Biochemist: The target is large ribosomal subunit protein uL14c, from Viridiplantae.

Its sequence: MIQPQTHLNVADNSGARELMCIQIIGASNRRYAHIGDIIVAVIKEAVPNMPLERSEVVRAVIVRTRKELKRDNGMIIRYDDNAAVVIDQEGNPKGTRIFGAIPRELRQFNFTKIVSLAPEVL

The starting minibinder: GPYYDRFTIWLWLDKKMVKESPEEIIERTRKRFSRYAEVLDISLEDSEEYEGYLVVRVRMRDRRRQ

In silico complex, binder last:
Amino acid sequence: MIQPQTHLNVADNSGARELMCIQIIGASNRRYAHIGDIIVAVIKEAVPNMPLERSEVVRAVIVRTRKELKRDNGMIIRYDDNAAVVIDQEGNPKGTRIFGAIPRELRQFNFTKIVSLAPEVL
Amino acid sequence: GPYYDRFTIWLWLDKKMVKESPEEIIERTRKRFSRYAEVLDISLEDSEEYEGYLVVRVRMRDRRRQ
């Protein structure tokens, strides 16, 4: 379950490596974030000599969760991490590559650019 | 640590929907994930969590970290 204080891996090459969730966008009450939700997060670890720095606050979209994802066709998918992709104000990824597999449901949530950059869409 | 480039995915398949043999499921899974990662192992078992399901566990290493 993803909530404030949850640490997430970064699934892109934006320069951030680890985030901590501060807030879930679009919720008046605190709740869990799911695939396709946008969070406000602080960078806990970053690649040296890149624009994104530790302690910087960013927006990110959830692209993997440890919580099982159930589909209409009866398939269930589970990842071994919680991961997010850093985005700008328009919802476009700040990086140019996506690492690892991500769920196809992100297309339904209008993150088509992120889906197009992913090596595997489950 | 030195093994942070490894990751695992689990896929549950409803037995009523599966038409492939266990060997065909494993081969399809290996082919699919080998395109972007080094597949370390694949296991296929009956699920304890979901009655009537098979569970495929795929362990992988990110090629870009080799």

Structural biologist: All structures and binding effects here are computed predictions, not experimental measurements.

Biochemist: Is predicted binding worse or better with binder replacements Ile9 to Val and Tyr36 to Asn?

Structural biologist: Worse, so the starting design remains the current lead. In the binder's first strand, Val9 still touches target Tyr79 and Leu122, but offers less hydrophobic bulk. In its helix, Asn36 keeps tyrosine's contact with target Pro119 but loses Glu120. Either replacement could be responsible.

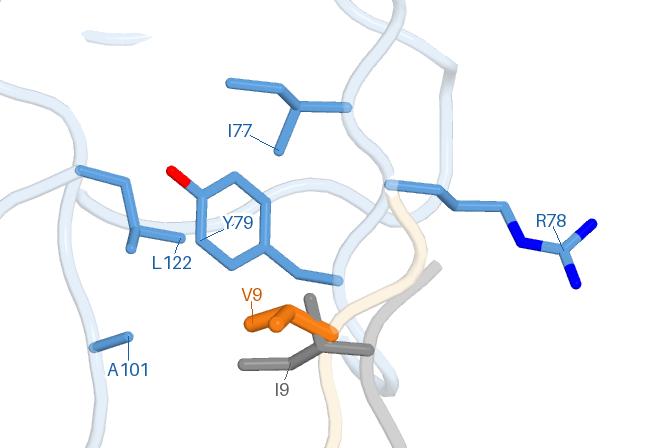
Ile9 to Val near target Tyr79 and Leu122, with the old side chain gray, the new orange and target residues blue. Only one of the repeated predictions is pictured each time, with dashes for its possible hydrogen bonds; the text counts only contacts that most of the models share.

Biochemist: Where does a candidate with Phe7 to Leu and Trp12 to Phe stand against the current lead?

Structural biologist: Far ahead in predicted binding, and both first-strand replacements carry forward. Phe7 only grazes target Asp80, whereas Leu7 rests against target Arg64. Phe12 keeps the backbone hydrogen bond to target Ile76 and the packing against Ile76 and Arg78, but leaves Glu68. Binder Thr8 also gains a hydrogen bond to target Asp80. Smaller hydrophobic groups may let the strand settle better, though neither earns separate credit.

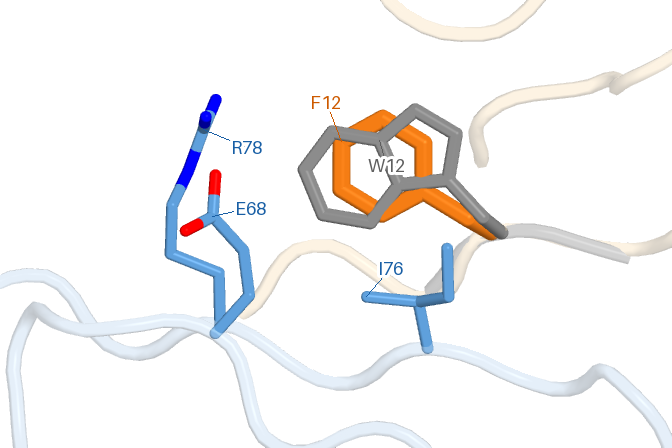
Trp12 to Phe, with target Glu68, Ile76 and Arg78.

Biochemist: Are Ile9 to Tyr and Glu49 to Lys bad news for binding?

Structural biologist: Yes, very bad news, as modelled. Tyr9 keeps target Tyr79 and hydrogen-bonds to Ala101's backbone, but loses Leu122. Loop residue 49 trades a salt bridge with target Arg78 for one with Glu68. Binder Phe12 and Arg32 also lose their packing against target Arg78 and Leu122, respectively.

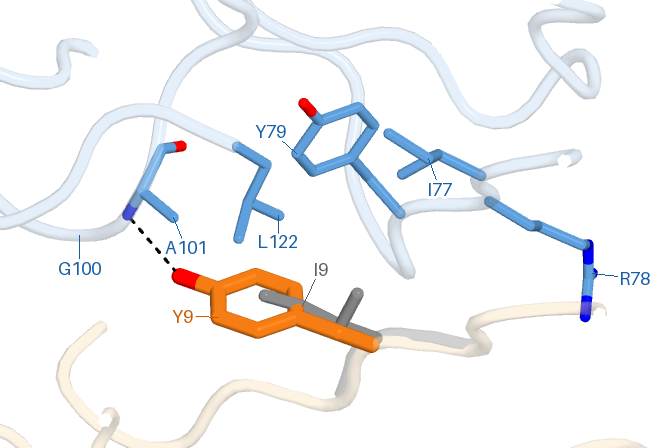
Ile9 to Tyr, with target Tyr79, Ala101 and Leu122.

Biochemist: Would Tyr36 to Val with binder Arg64 to Leu be a gain or a loss?

Structural biologist: Neither; predicted binding is about the same, and the current lead stays. Valine preserves the contact with target Pro119. In the binder's tail, Leu64 replaces a like-charge approach to target Arg97 with packing. It leaves target Phe99, which binder Tyr3 and Tyr4 now touch, perhaps compensating.

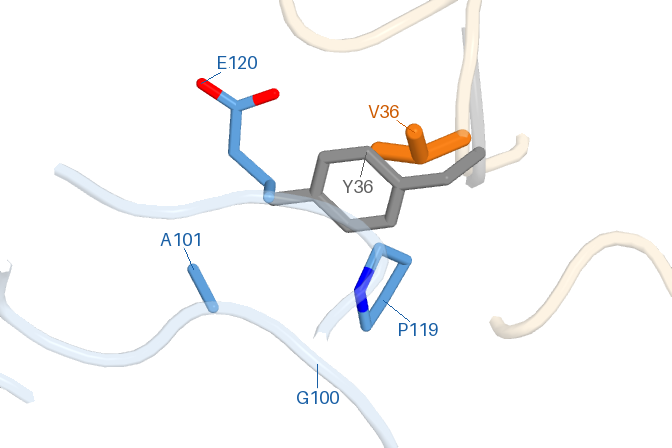
Tyr36 to Val, with target Pro119 and Glu120.

Biochemist: Is binding worse or better with Thr8 to Asn and Arg65 to Tyr?

Structural biologist: Much worse, by prediction. First-strand Asn8 retains threonine's hydrogen bonding to target Asp80. In the tail, Tyr65 still touches target Phe99 but loses arginine's hydrogen bond to the backbone of target Val10, one possible cost.

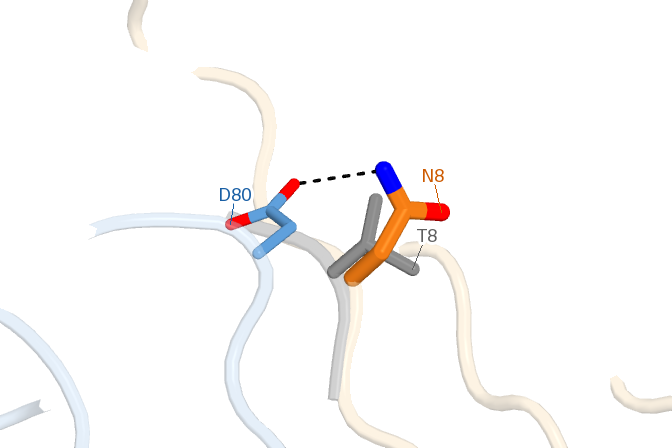
Thr8 to Asn, with target Asp80.

Biochemist: Where do Tyr3 to Glu and Tyr53 to Gln leave the candidate?

Structural biologist: Behind the current lead in computed binding. Binder position 3 has no persistent target contact either way. In the third strand, Gln53 keeps the hydrogen bond to target Gly74's backbone but loses packing against Gly74 and Ile76, suggesting that the ring matters.

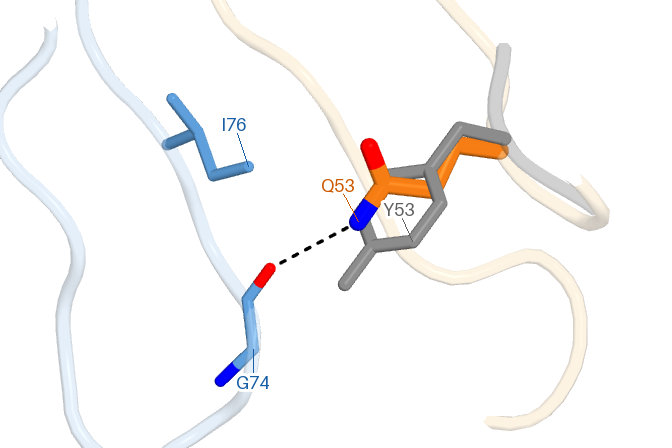
Tyr53 to Gln, with target Gly74 and Ile76.

Biochemist: Is Thr8 to Phe with Tyr36 to Arg bad news?

Structural biologist: Yes, predicted binding falls sharply. Phe8 keeps its backbone bonds to target Asp80 but has no hydroxyl for the side-chain bond. Arg36 touches target Pro119 as tyrosine does, so suspicion leans toward position 8.

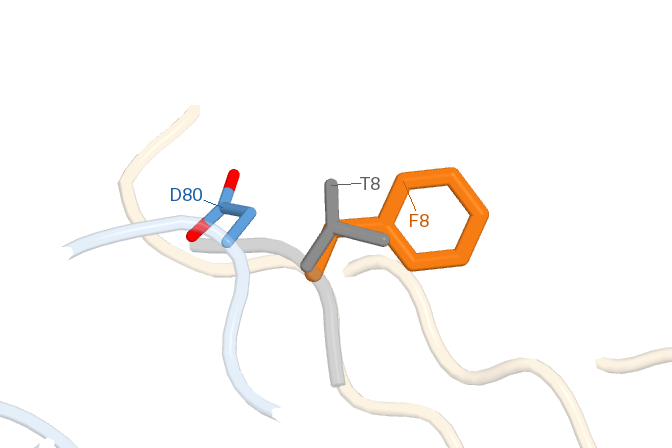
Thr8 to Phe, with target Asp80.

Biochemist: Would Tyr3 to Trp with Thr8 to Asn be a gain or a loss?

Structural biologist: A large predicted loss. Trp3 makes no lasting target contact, and Asn8 again bonds to target Asp80. However, binder Leu7 leaves target Arg64, and binder Arg32 approaches the similarly charged target Arg104. Two poor candidates now share Asn8, hinting that hydrogen bonding alone is insufficient there.

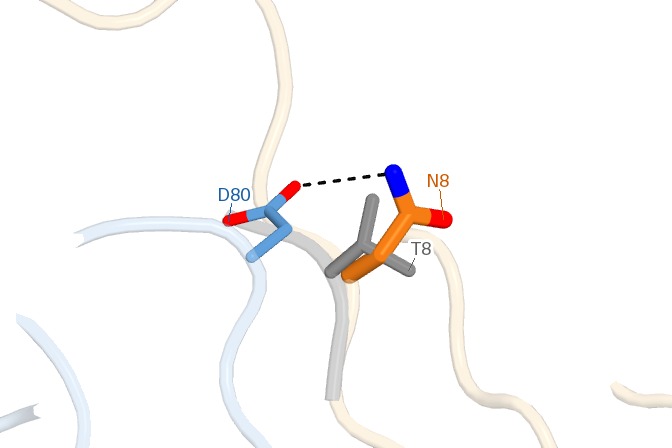
Thr8 to Asn, beside target Asp80.

Biochemist: Is binding worse or better with Thr8 to Ser and Phe33 to Trp?

Structural biologist: Far worse, as computed. Serine preserves the bonds to target Asp80 but lacks threonine's strand-favoring branch. In the helix, Trp33 keeps target Glu120 and Leu122 and adds Ala101, while binder Arg32 loses Leu122. A looser strand or a crowded helix could explain it.

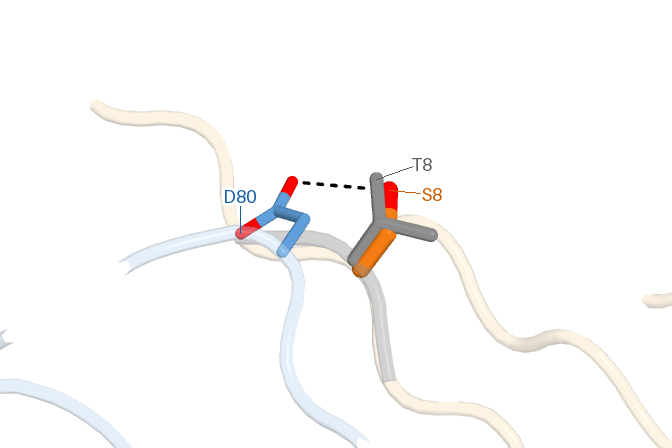
Thr8 to Ser, with target Asp80.

Biochemist: Where does Glu49 to Lys with Asp62 to Met stand?

Structural biologist: Roughly level with the current lead in predicted binding, so neither is kept. Lys49 again switches the salt bridge from target Arg78 to Glu68. In the tail, Met62 lies against target Gly100, which aspartate only brushes. Unless methionine masks a cost, this implicates Tyr9 in the earlier Lys49 candidate's decline.

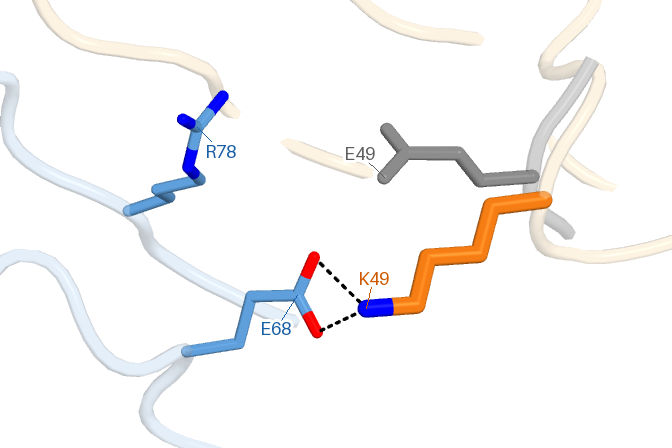
Glu49 to Lys, with target Glu68 and Arg78.

Biochemist: Are Ile9 to Leu and Tyr53 to Glu bad news?

Structural biologist: Yes, expected binding is far weaker. Leu9 only skims target Tyr79 and Leu122, suggesting that shape matters alongside hydrophobicity. Glu53 loses tyrosine's hydrogen bond and packing, hardly reaching target Gly74.

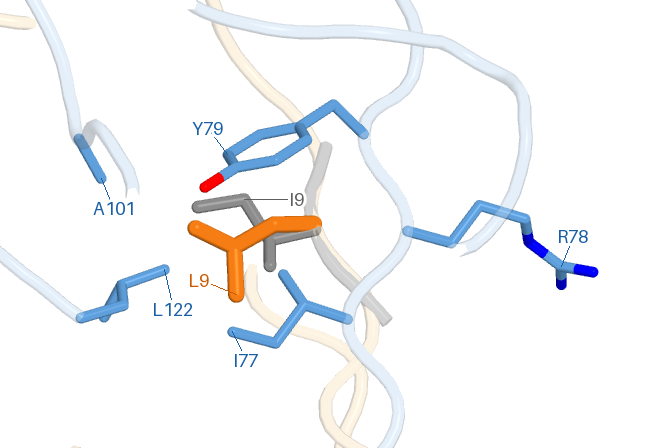
Ile9 to Leu, with target Tyr79 and Leu122.

Biochemist: Would Thr8 to His with binder Arg64 to Phe be a gain or a loss?

Structural biologist: A heavy loss in the predictions. His8 drops the side-chain bond to target Asp80. Phe64 touches target Arg97 and Phe99 without charge repulsion, but binder Arg32 leaves target Leu122, and binder Tyr50 loses a hydrogen bond to target Glu68.

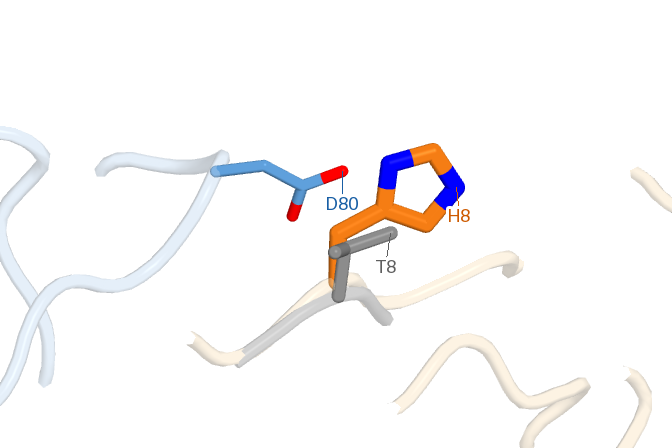
Thr8 to His, with target Asp80.

Biochemist: Is binding worse or better with Tyr53 to Asn and binder Arg64 to Val?

Structural biologist: Worse, as modelled. The short Asn53 loses target Gly74 and scarcely meets Ile76. Val64 makes no consistent target contact, although binder Tyr4 picks up target Phe99.

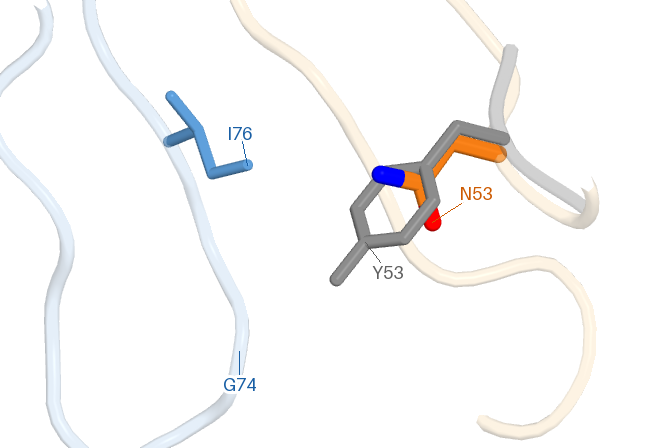
Tyr53 to Asn, with target Gly74 and Ile76.

Biochemist: Where does Tyr53 to Arg with binder Arg64 to Pro stand?

Structural biologist: Behind the current lead in predicted binding. Arg53 keeps the hydrogen bond to target Gly74 and contact with Ile76, but no longer lies against Gly74, where a flat ring may fit better. Pro64 gives up target Phe99, and binder Arg32 loses target Leu122, so the cause is uncertain.

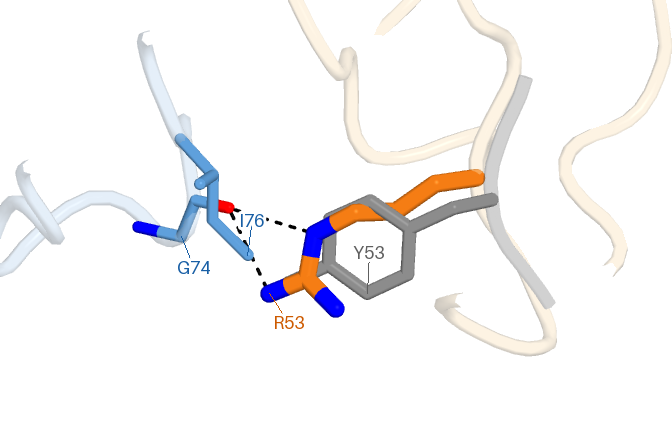
Tyr53 to Arg, with target Gly74 and Ile76.

Biochemist: Are Asp14 to Pro and Met60 to Ile bad news?

Structural biologist: No, good news: predicted binding improves, and both join the current lead. First-strand Pro14 nestles against target Gly74 and Met75, where aspartate has no stable contact. Third-strand position 60 stays off the interface. The added nonpolar contact is a plausible explanation, though Ile60 could help internally.

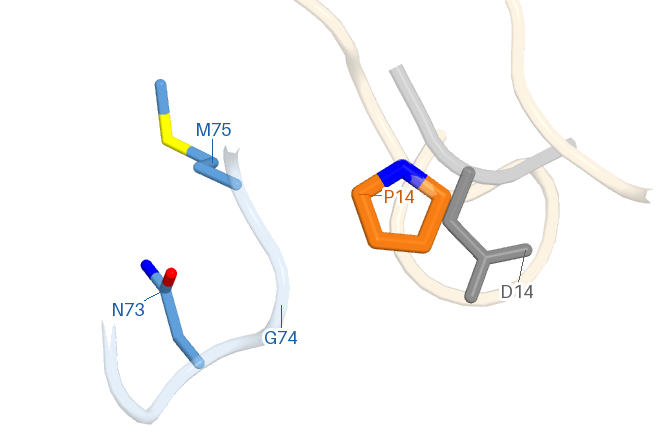
Asp14 to Pro, with target Asn73, Gly74 and Met75.

Biochemist: Would Tyr36 to Asn with Ala37 to Leu be a gain or a loss?

Structural biologist: A predicted gain, and both are kept. Asn36 still touches target Pro119 and adds a hydrogen bond to its backbone. In the adjoining loop, Leu37 reaches that proline, which alanine does not. Asn36 lacks this bond in the earlier Val9 candidate, so its value may depend on its surroundings.

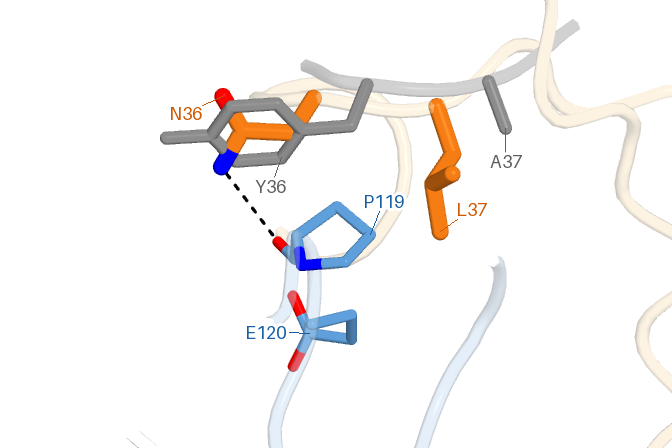
Tyr36 to Asn and Ala37 to Leu, with target Pro119 and Glu120.

Biochemist: Which candidate is best overall?

Structural biologist: This one, predicted to bind far better than the start, with a confidently modelled interface. It carries Leu7, Phe12, Pro14, Asn36, Leu37 and Ile60.

Its sequence: GPYYDRLTIWLFLPKKMVKESPEEIIERTRKRFSRNLEVLDISLEDSEEYEGYLVVRVRIRDRRRQ

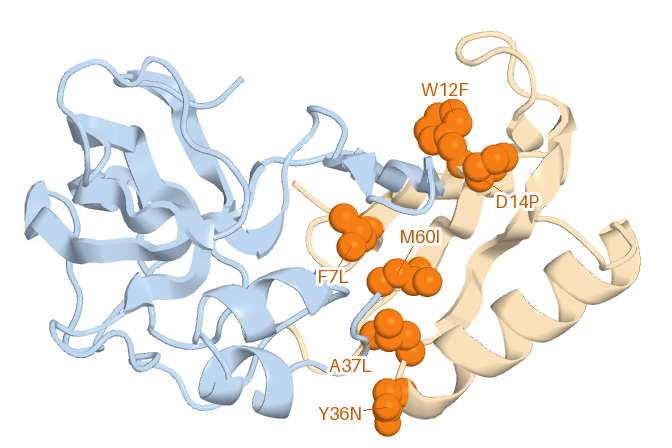
The final complex, with the target pale blue, the binder pale orange and replaced side chains as orange spheres.

Biochemist: What does this target want from a binder?

Structural biologist: The predictions favor a strand whose residues 8, 10 and 12 pair with the backbone of target Asp80, Arg78 and Ile76. Along it, they favor branched, hydroxyl-bearing Thr8, hydrophobic Ile9 against target Tyr79 and Leu122, and the smaller Leu7 and Phe12 together. Binder Trp10 and Leu11 supply packing, though no alternatives are compared.

Around that strand, they favor Tyr53's ring and hydroxyl at target Gly74 and Ile76, nonpolar Pro14 accompanied by Ile60, and a hydrogen-bond donor beside a hydrophobic residue, Asn36 and Leu37, at target Pro119. Binder Arg32 supplies a positive charge for target Glu120, and Phe33 covers target Leu122.

Binder positions 49, 62 and 64 appear more tolerant. The predictions argue against replacing Thr8, Ile9 or Tyr53, even with similar side chains at 8 and 9: every such candidate falls behind, although each also carries a second replacement.